# Mutating a nanobody against acylphosphatase

The target is an acylphosphatase from Armatimonadota.

Target sequence: MIRLSAKVQGHVQGVGFRYWAHHTAQRLTGMGGGYVKNLADGSVEVEAEALERAPLQAFLAELHRGPAQAQVTAVEAHWEEEVEGRHLAFRVV

Starting nanobody: DVQLVESGGGSVQAGGSLRLSCAASGKRISDLQMGWFRQAPGKEREGVAAGVAVIDKTYYADSVKGRFTVSLDNAENTVYLQMNSLKPEDTALYYCAASEIWYTAYLRPENYKYWGQGTQVTVSS

The two are predicted to dock like this:
């Protein structure tokens, strides 16, 4: 599998970001499991897995935008290829 | 490690055009935020343009909008800056830069980790 790990910074907590990310992941064809989590420093941490890169790239592009109430100022992203999946579903943590 | 090599600089008369190239190695430019910067003598380095492949967007300083165009060639792992309608004020050393972190402040040099050596652009009256 391919794994995308992202850290999203800005005005991204308390704006429906995690709920929006969950729904976005479920709408993208070919997306596997993962999680979305608020961090203590005000950022949002996201992990997602898929068999192909394309759905993860679409998800990453969505993370740059965020929900309407969010203001995203930075996205850090890391890719791991040829990994075993570790998520059965995409979860809000 | 990302390495960046600029080329295409030179001398041109006002109103002319140049195309700068930045060949990248070490990572795919599709996984990077790519930027063009310039520094004139006695001035601070300033952002000129940026390309963000993941969202298929380009960004420009107000001083170059409508005259300069950034494009990315993923197959050649190369970023271009097409500079049209050049003015003497565009005379500077031009740098290619890259970052692994996608900042929305795309034209701030502090947000870029990797830098090329620069290529000189000189525009005469």
């Amino acid at each position: 599998m391919i794994r995308l790990s992202a850290k999203v910074q800005g005005h991204v907590q308390g704006v429906g970001f995690r709920y929006w990310a969950h729904h976005t992941a479920q709408r993208l064809t070919g997306m596997g499991g993962g999680y979305v989590k608020n961090l203590a420093d005000g950022s949002v941490e996201v992990e997602a897995e898929a068999l192909e890169r394309a759905p993860l790239q679409a998800f990453l592009a969505e993370l740059h935008r965020g929900p309407a109430q969010a203001q995203v100022t930075a996205v850090e992203a890391h890719w791991e290829e040829e990994v075993e999946g570790r998520h059965l579903a995409f979860r809000v943590v | 490690d990302v390495q960046l090599v600029e080329s295409g600089g030179g001398s041109v008369q006002a109103g002319g055009s140049l195309r700068l190239s930045c060949a990248a190695s070490g990572k795919r430019i599709s996984d990077l935020q790519m930027g063009w910067f310039r520094q004139a003598p006695g001035k601070e380095r300033e952002g000129v343009a940026a390309g963000v492949a993941v969202i298929d967007k380009t960004y420009y300083a107000d001083s170059v909008k409508g005259r300069f165009t950034v494009s990315l060639d993923n197959a050649e792992n190369t970023v271009y800056l097409q500079m049209n309608s050049l003015k003497p004020e565009d005379t500077a050393l031009y740098y290619c830069a890259a970052s692994e972190i996608w900042y929305t402040a795309y034209l701030r040099p502090e947000n870029y980790k990797y830098w090329g050596q620069g290529t000189q652009v000189t525009v005469s009256s």

Nothing here has been measured; every structure and outcome is a computed prediction.

## I to T at position 101

The binder's I101, numbered sequentially along the chain, sits in CDR3 against the target's E76. True or false: mutating it to threonine boosts predicted affinity?

True, and this design becomes the incumbent, the one later mutations build on. T101 still rests on E76, so a smaller, polar side chain may suit that acidic neighbour better.

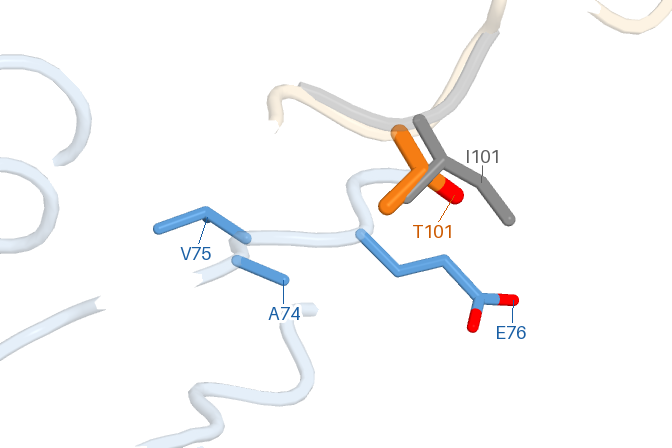
I to T at position 101, with the old side chain gray, the new one orange and target residues A74, V75 and E76 blue. Here and below, any dashes link polar atoms that lie close in one sampled model; the text follows the consensus of the predictions, so the two can differ.

## W to N at position 102

In CDR3, W102 lies against the target's H64, V72, A74 and V75, and forms a backbone hydrogen bond with V75. Is complex formation favoured or disfavoured by asparagine here?

Strongly disfavoured, by prediction, and the incumbent stays. No reliable binding arrangement emerges. A short, polar amide probably cannot cover this largely nonpolar patch.

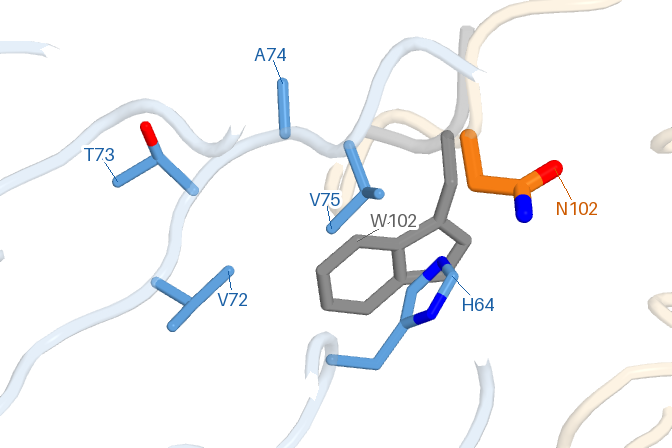
W to N at position 102, with target residues H64 and V72 through V75.

## D to L at position 31

D31, in CDR1, forms a salt bridge with the target's R53, and both touches and hydrogen-bonds to its W79. We need a binder at least as good as the incumbent. Does the leucine design clear that bar?

No, its predicted binding falls far short, and its placement is uncertain. Leucine has neither a charge nor a side-chain hydrogen-bonding group, which likely explains the loss.

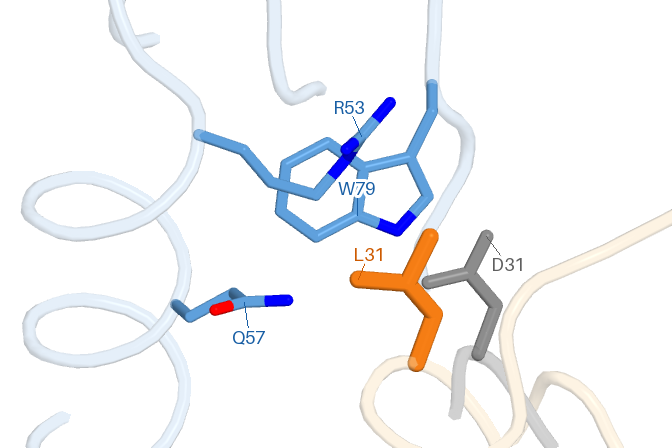
D to L at position 31, with target residues R53, Q57 and W79.

## V to A at position 54

V54, in CDR2, leans on the target's helix at L60, A61 and H64. If alanine here were the only difference from the incumbent, would binding remain the same?

No, it is predicted to decrease, so valine stays. A54 only grazes the target's Q57 and A61; one methyl group seems too small to fill the space.

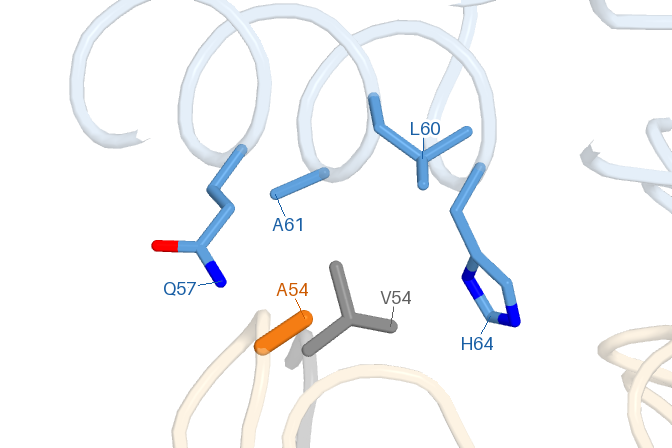
V to A at position 54, with target residues Q57, L60, A61 and H64.

## Y to S at position 103

Y103, in CDR3, rests on the target's A74. Would you keep or drop a design with serine there?

Keep it: predicted binding improves, and it becomes the incumbent. S103 merely brushes the target's T73 and A74. However, the binder's E100 gains a backbone hydrogen bond with target A77 and contact with H78, while the binder's W102 reaches T73. Removing the ring may let the loop settle along the target's strand.

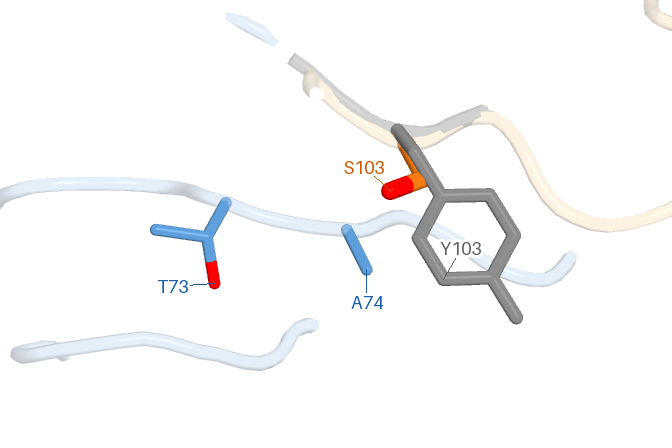
Y to S at position 103, with target residues T73 and A74.

## I to L at position 55

I55, in CDR2, contacts A61 and H64 on the target's helix. Does the leucine design bind less or more avidly than the incumbent?

About equally avidly, by prediction, and isoleucine stays. L55 meets the same two residues, suggesting that this spot accepts either branching pattern in a nonpolar side chain of this size.

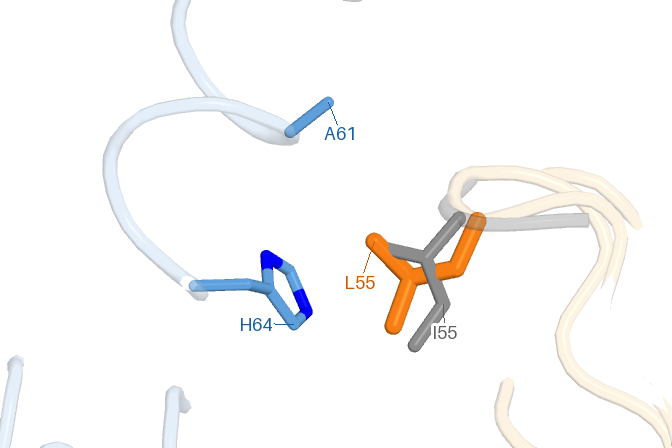
I to L at position 55, with target residues A61 and H64.

## S to Q at position 30

S30, in CDR1, makes only glancing contact with the target's R53 and Q57. True or false: glutamine here boosts affinity?

False; predicted affinity goes down, and serine stays. Q30 just skims Q57. Elsewhere, the binder's V54 gains contact with target H64, while its E100 loses target H78. The binder may shift a little, but these contacts do not clearly explain the decline.

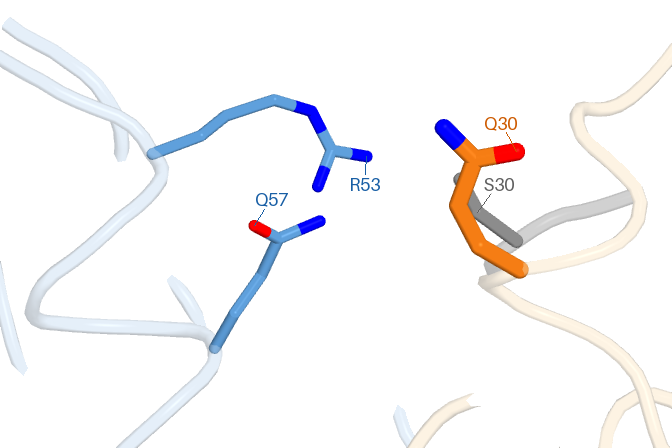
S to Q at position 30, with target residues R53 and Q57.

## D to E at position 31

Return to the binder's D31, held between the target's R53 and W79. Is complex formation favoured or disfavoured by glutamate, which has the same charge and one more methylene?

Heavily disfavoured in the prediction, with no dependable placement, so aspartate remains. Taken with the leucine result, this suggests that the site needs both the acidic group and its short reach.

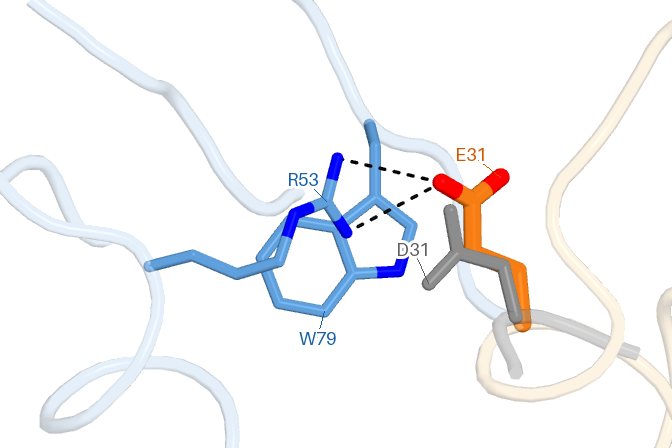
D to E at position 31, with target residues R53 and W79.

## R to K at position 28 and S to P at position 103

R28, in CDR1, forms a salt bridge with the target's E81 and lies against its R53 despite their like charges. The binder's S103 lightly touches target T73 and A74. Does a design with lysine at 28 and proline at 103 at least match the incumbent?

No, it falls far short in predicted binding and is dropped. No convincing complex appears. Lysine lacks arginine's flat guanidinium group, and proline restricts the backbone; either or both could be responsible.

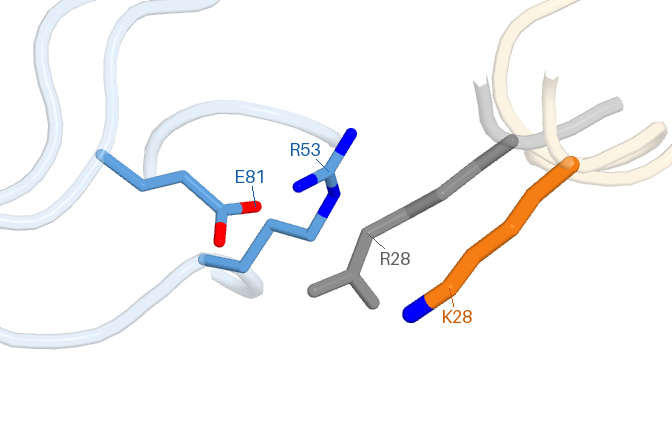
R to K at position 28, with target residues R53 and E81.

## R to E at position 28

The binder's R28 has a positive neighbour in target R53 and a negative partner in target E81. If glutamate here were the only difference, would binding remain the same?

No, it is predicted to decrease sharply, and arginine stays. The design finds no trustworthy position on the target. Turning the E81 salt bridge into a repulsion plausibly outweighs any attraction to R53.

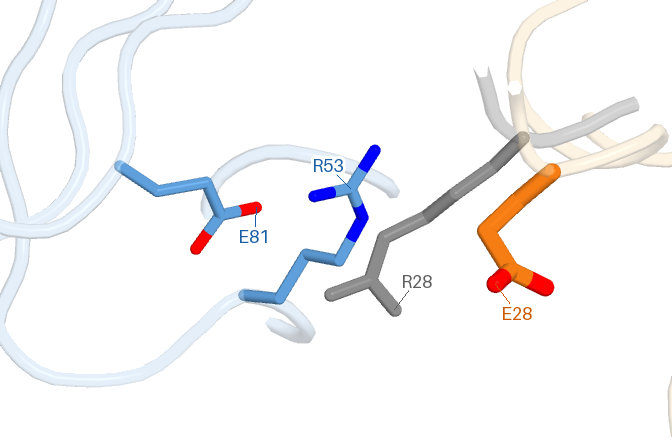
R to E at position 28, with target residues R53 and E81.

## R to T at position 28

Threonine puts a short, neutral side chain where the binder's R28 meets the target's R53 and E81. Would you keep this design or drop it?

Drop it; predicted binding suffers badly. T28 makes no consistent contact with the target. Relieving the like-charge pairing apparently cannot repay the loss of arginine's reach and salt bridge.

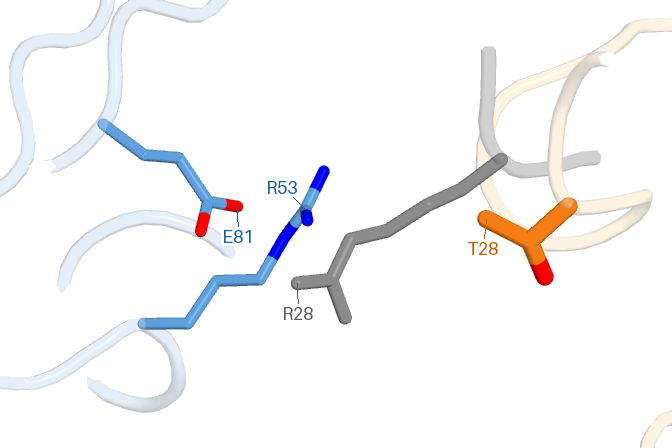
R to T at position 28, with target residues R53 and E81.

## V to L at position 54 and T to Y at position 101

In the incumbent, V54 touches the target's L60 and A61, and T101 touches its E76. With leucine and tyrosine in their respective places, does the design bind less or more avidly?

More avidly, by prediction, and both mutations carry forward. L54 adds target Q57 to L60 and A61, while Y101 lies on target A74 instead of E76. The larger side chains may cover more surface, though neither can be credited alone.

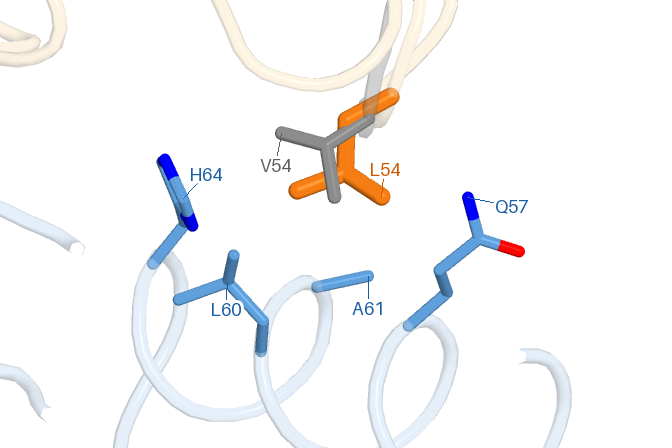
V to L at position 54, with target residues Q57, L60, A61 and H64.

## R to T at position 28, alongside L54 and Y101

The new incumbent's R28 still meets the target's R53 and E81. True or false: in this setting, threonine boosts affinity?

False; predicted affinity goes down, though less steeply than before, and arginine stays. T28 only grazes R53, and the binder's E100 loses its backbone bond with target A77 and its contact with H78. Arginine may therefore help seat CDR3 as well.

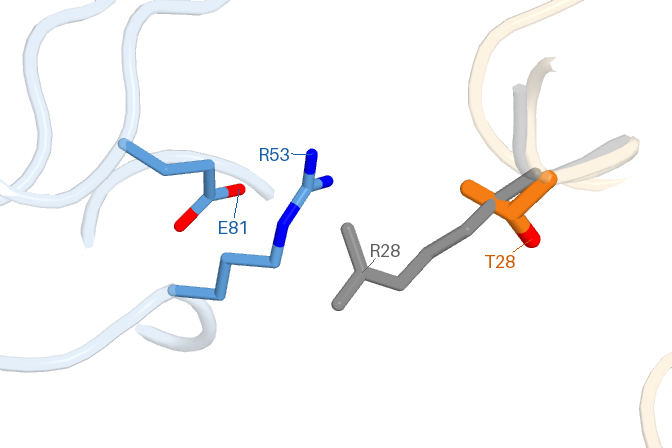
R to T at position 28, with target residues R53 and E81.

## Y to D at position 101

The binder's Y101 rests on A74 in the target's strand. Is complex formation favoured or disfavoured by aspartate here?

Greatly disfavoured, as computed, so tyrosine remains. No reliable arrangement is found. Aspartate would bring a negative charge near the target's E76, a likely penalty that isoleucine, threonine and tyrosine all avoid.

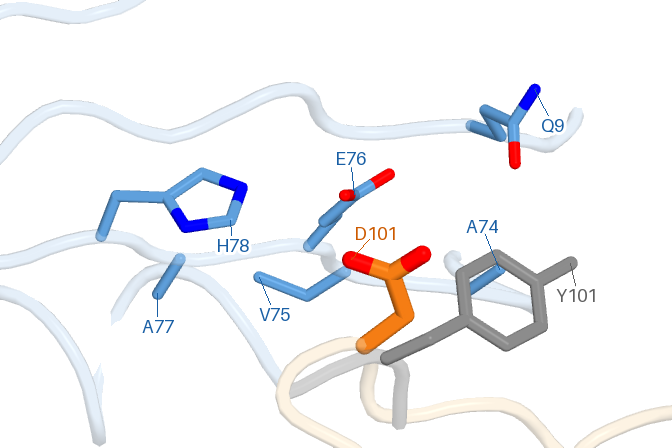
Y to D at position 101, laid onto the earlier design's pose, with target residues Q9 and A74 through H78.

## W to M at position 102

The binder's W102 now spans the target's H64 and V72 through V75, with its backbone bonded to V75. We want at least the incumbent's affinity. Does methionine clear that bar?

Yes, it is predicted to surpass it, and this design takes over. M102 keeps just the H64 contact and the V75 backbone bond. Meanwhile, the binder's Y101 gains a hydrogen bond to target Q9, and its T104 gains one to the backbone of target T73. Unlike asparagine, methionine is nonpolar, and its flexibility may let its neighbours fit better.

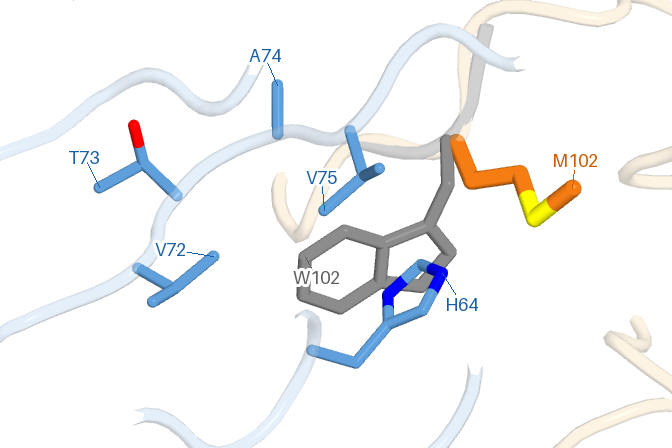
W to M at position 102, with target residues H64 and V72 through V75.

## K to T at position 27 and R to N at position 28

In CDR1, K27 brushes the target's H78, while R28 engages its R53 and E81. If threonine at 27 and asparagine at 28 were the only differences, would binding remain the same?

No, it is predicted to fall steeply, and the incumbent stands. The design cannot be placed with confidence. Losing arginine fits the earlier results, but a contribution from position 27 cannot be excluded.

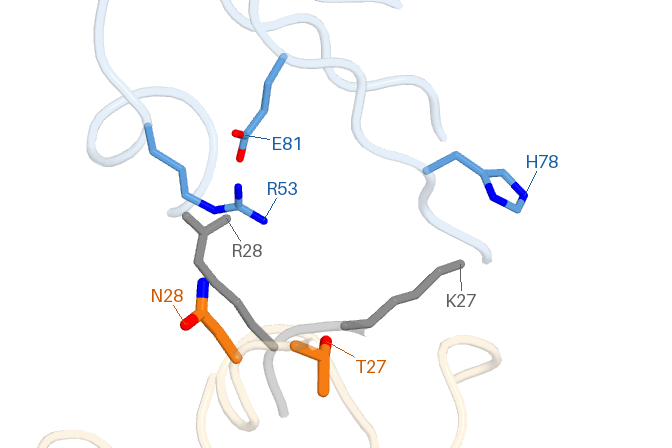
K to T at position 27 and R to N at position 28, with target residues R53, H78 and E81.

## What does this target want from a binder?

The best design carries V to L at position 54, I to Y at position 101 (by way of threonine), W to M at position 102 and Y to S at position 103. It is predicted to bind far better than the start, through a confidently modelled interface.

Final sequence: DVQLVESGGGSVQAGGSLRLSCAASGKRISDLQMGWFRQAPGKEREGVAAGVALIDKTYYADSVKGRFTVSLDNAENTVYLQMNSLKPEDTALYYCAASEYMSTAYLRPENYKYWGQGTQVTVSS

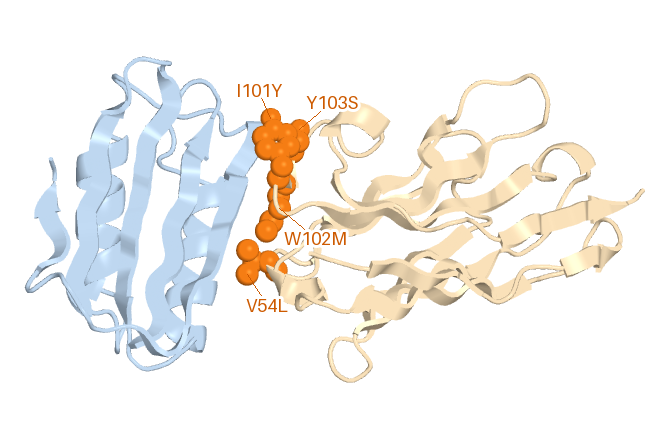
The final complex, with the target pale blue, the binder pale orange and side chains that differ from the start as orange spheres.

In CDR1, the predictions favour arginine at 28, facing the target's E81, and aspartate at 31, facing its R53 and W79. Every design that replaces either fares worse, even when the charge is preserved. At 30, they prefer serine to glutamine.

In CDR2, they favour nonpolar side chains against the target's helix: valine or leucine rather than alanine at 54, and either isoleucine or leucine at 55.

In CDR3, they favour a loop running along the target's strand, with the binder's E100, M102 and T104 bonded backbone to backbone with target A77, V75 and T73. That fit goes with an uncharged residue such as tyrosine at 101, a sizeable nonpolar one at 102 and a small serine at 103. The predictions argue against aspartate at 101 and asparagine at 102, and against choosing a side chain for bulk alone: at 102 and 103, a smaller residue does better while its neighbours gain contacts.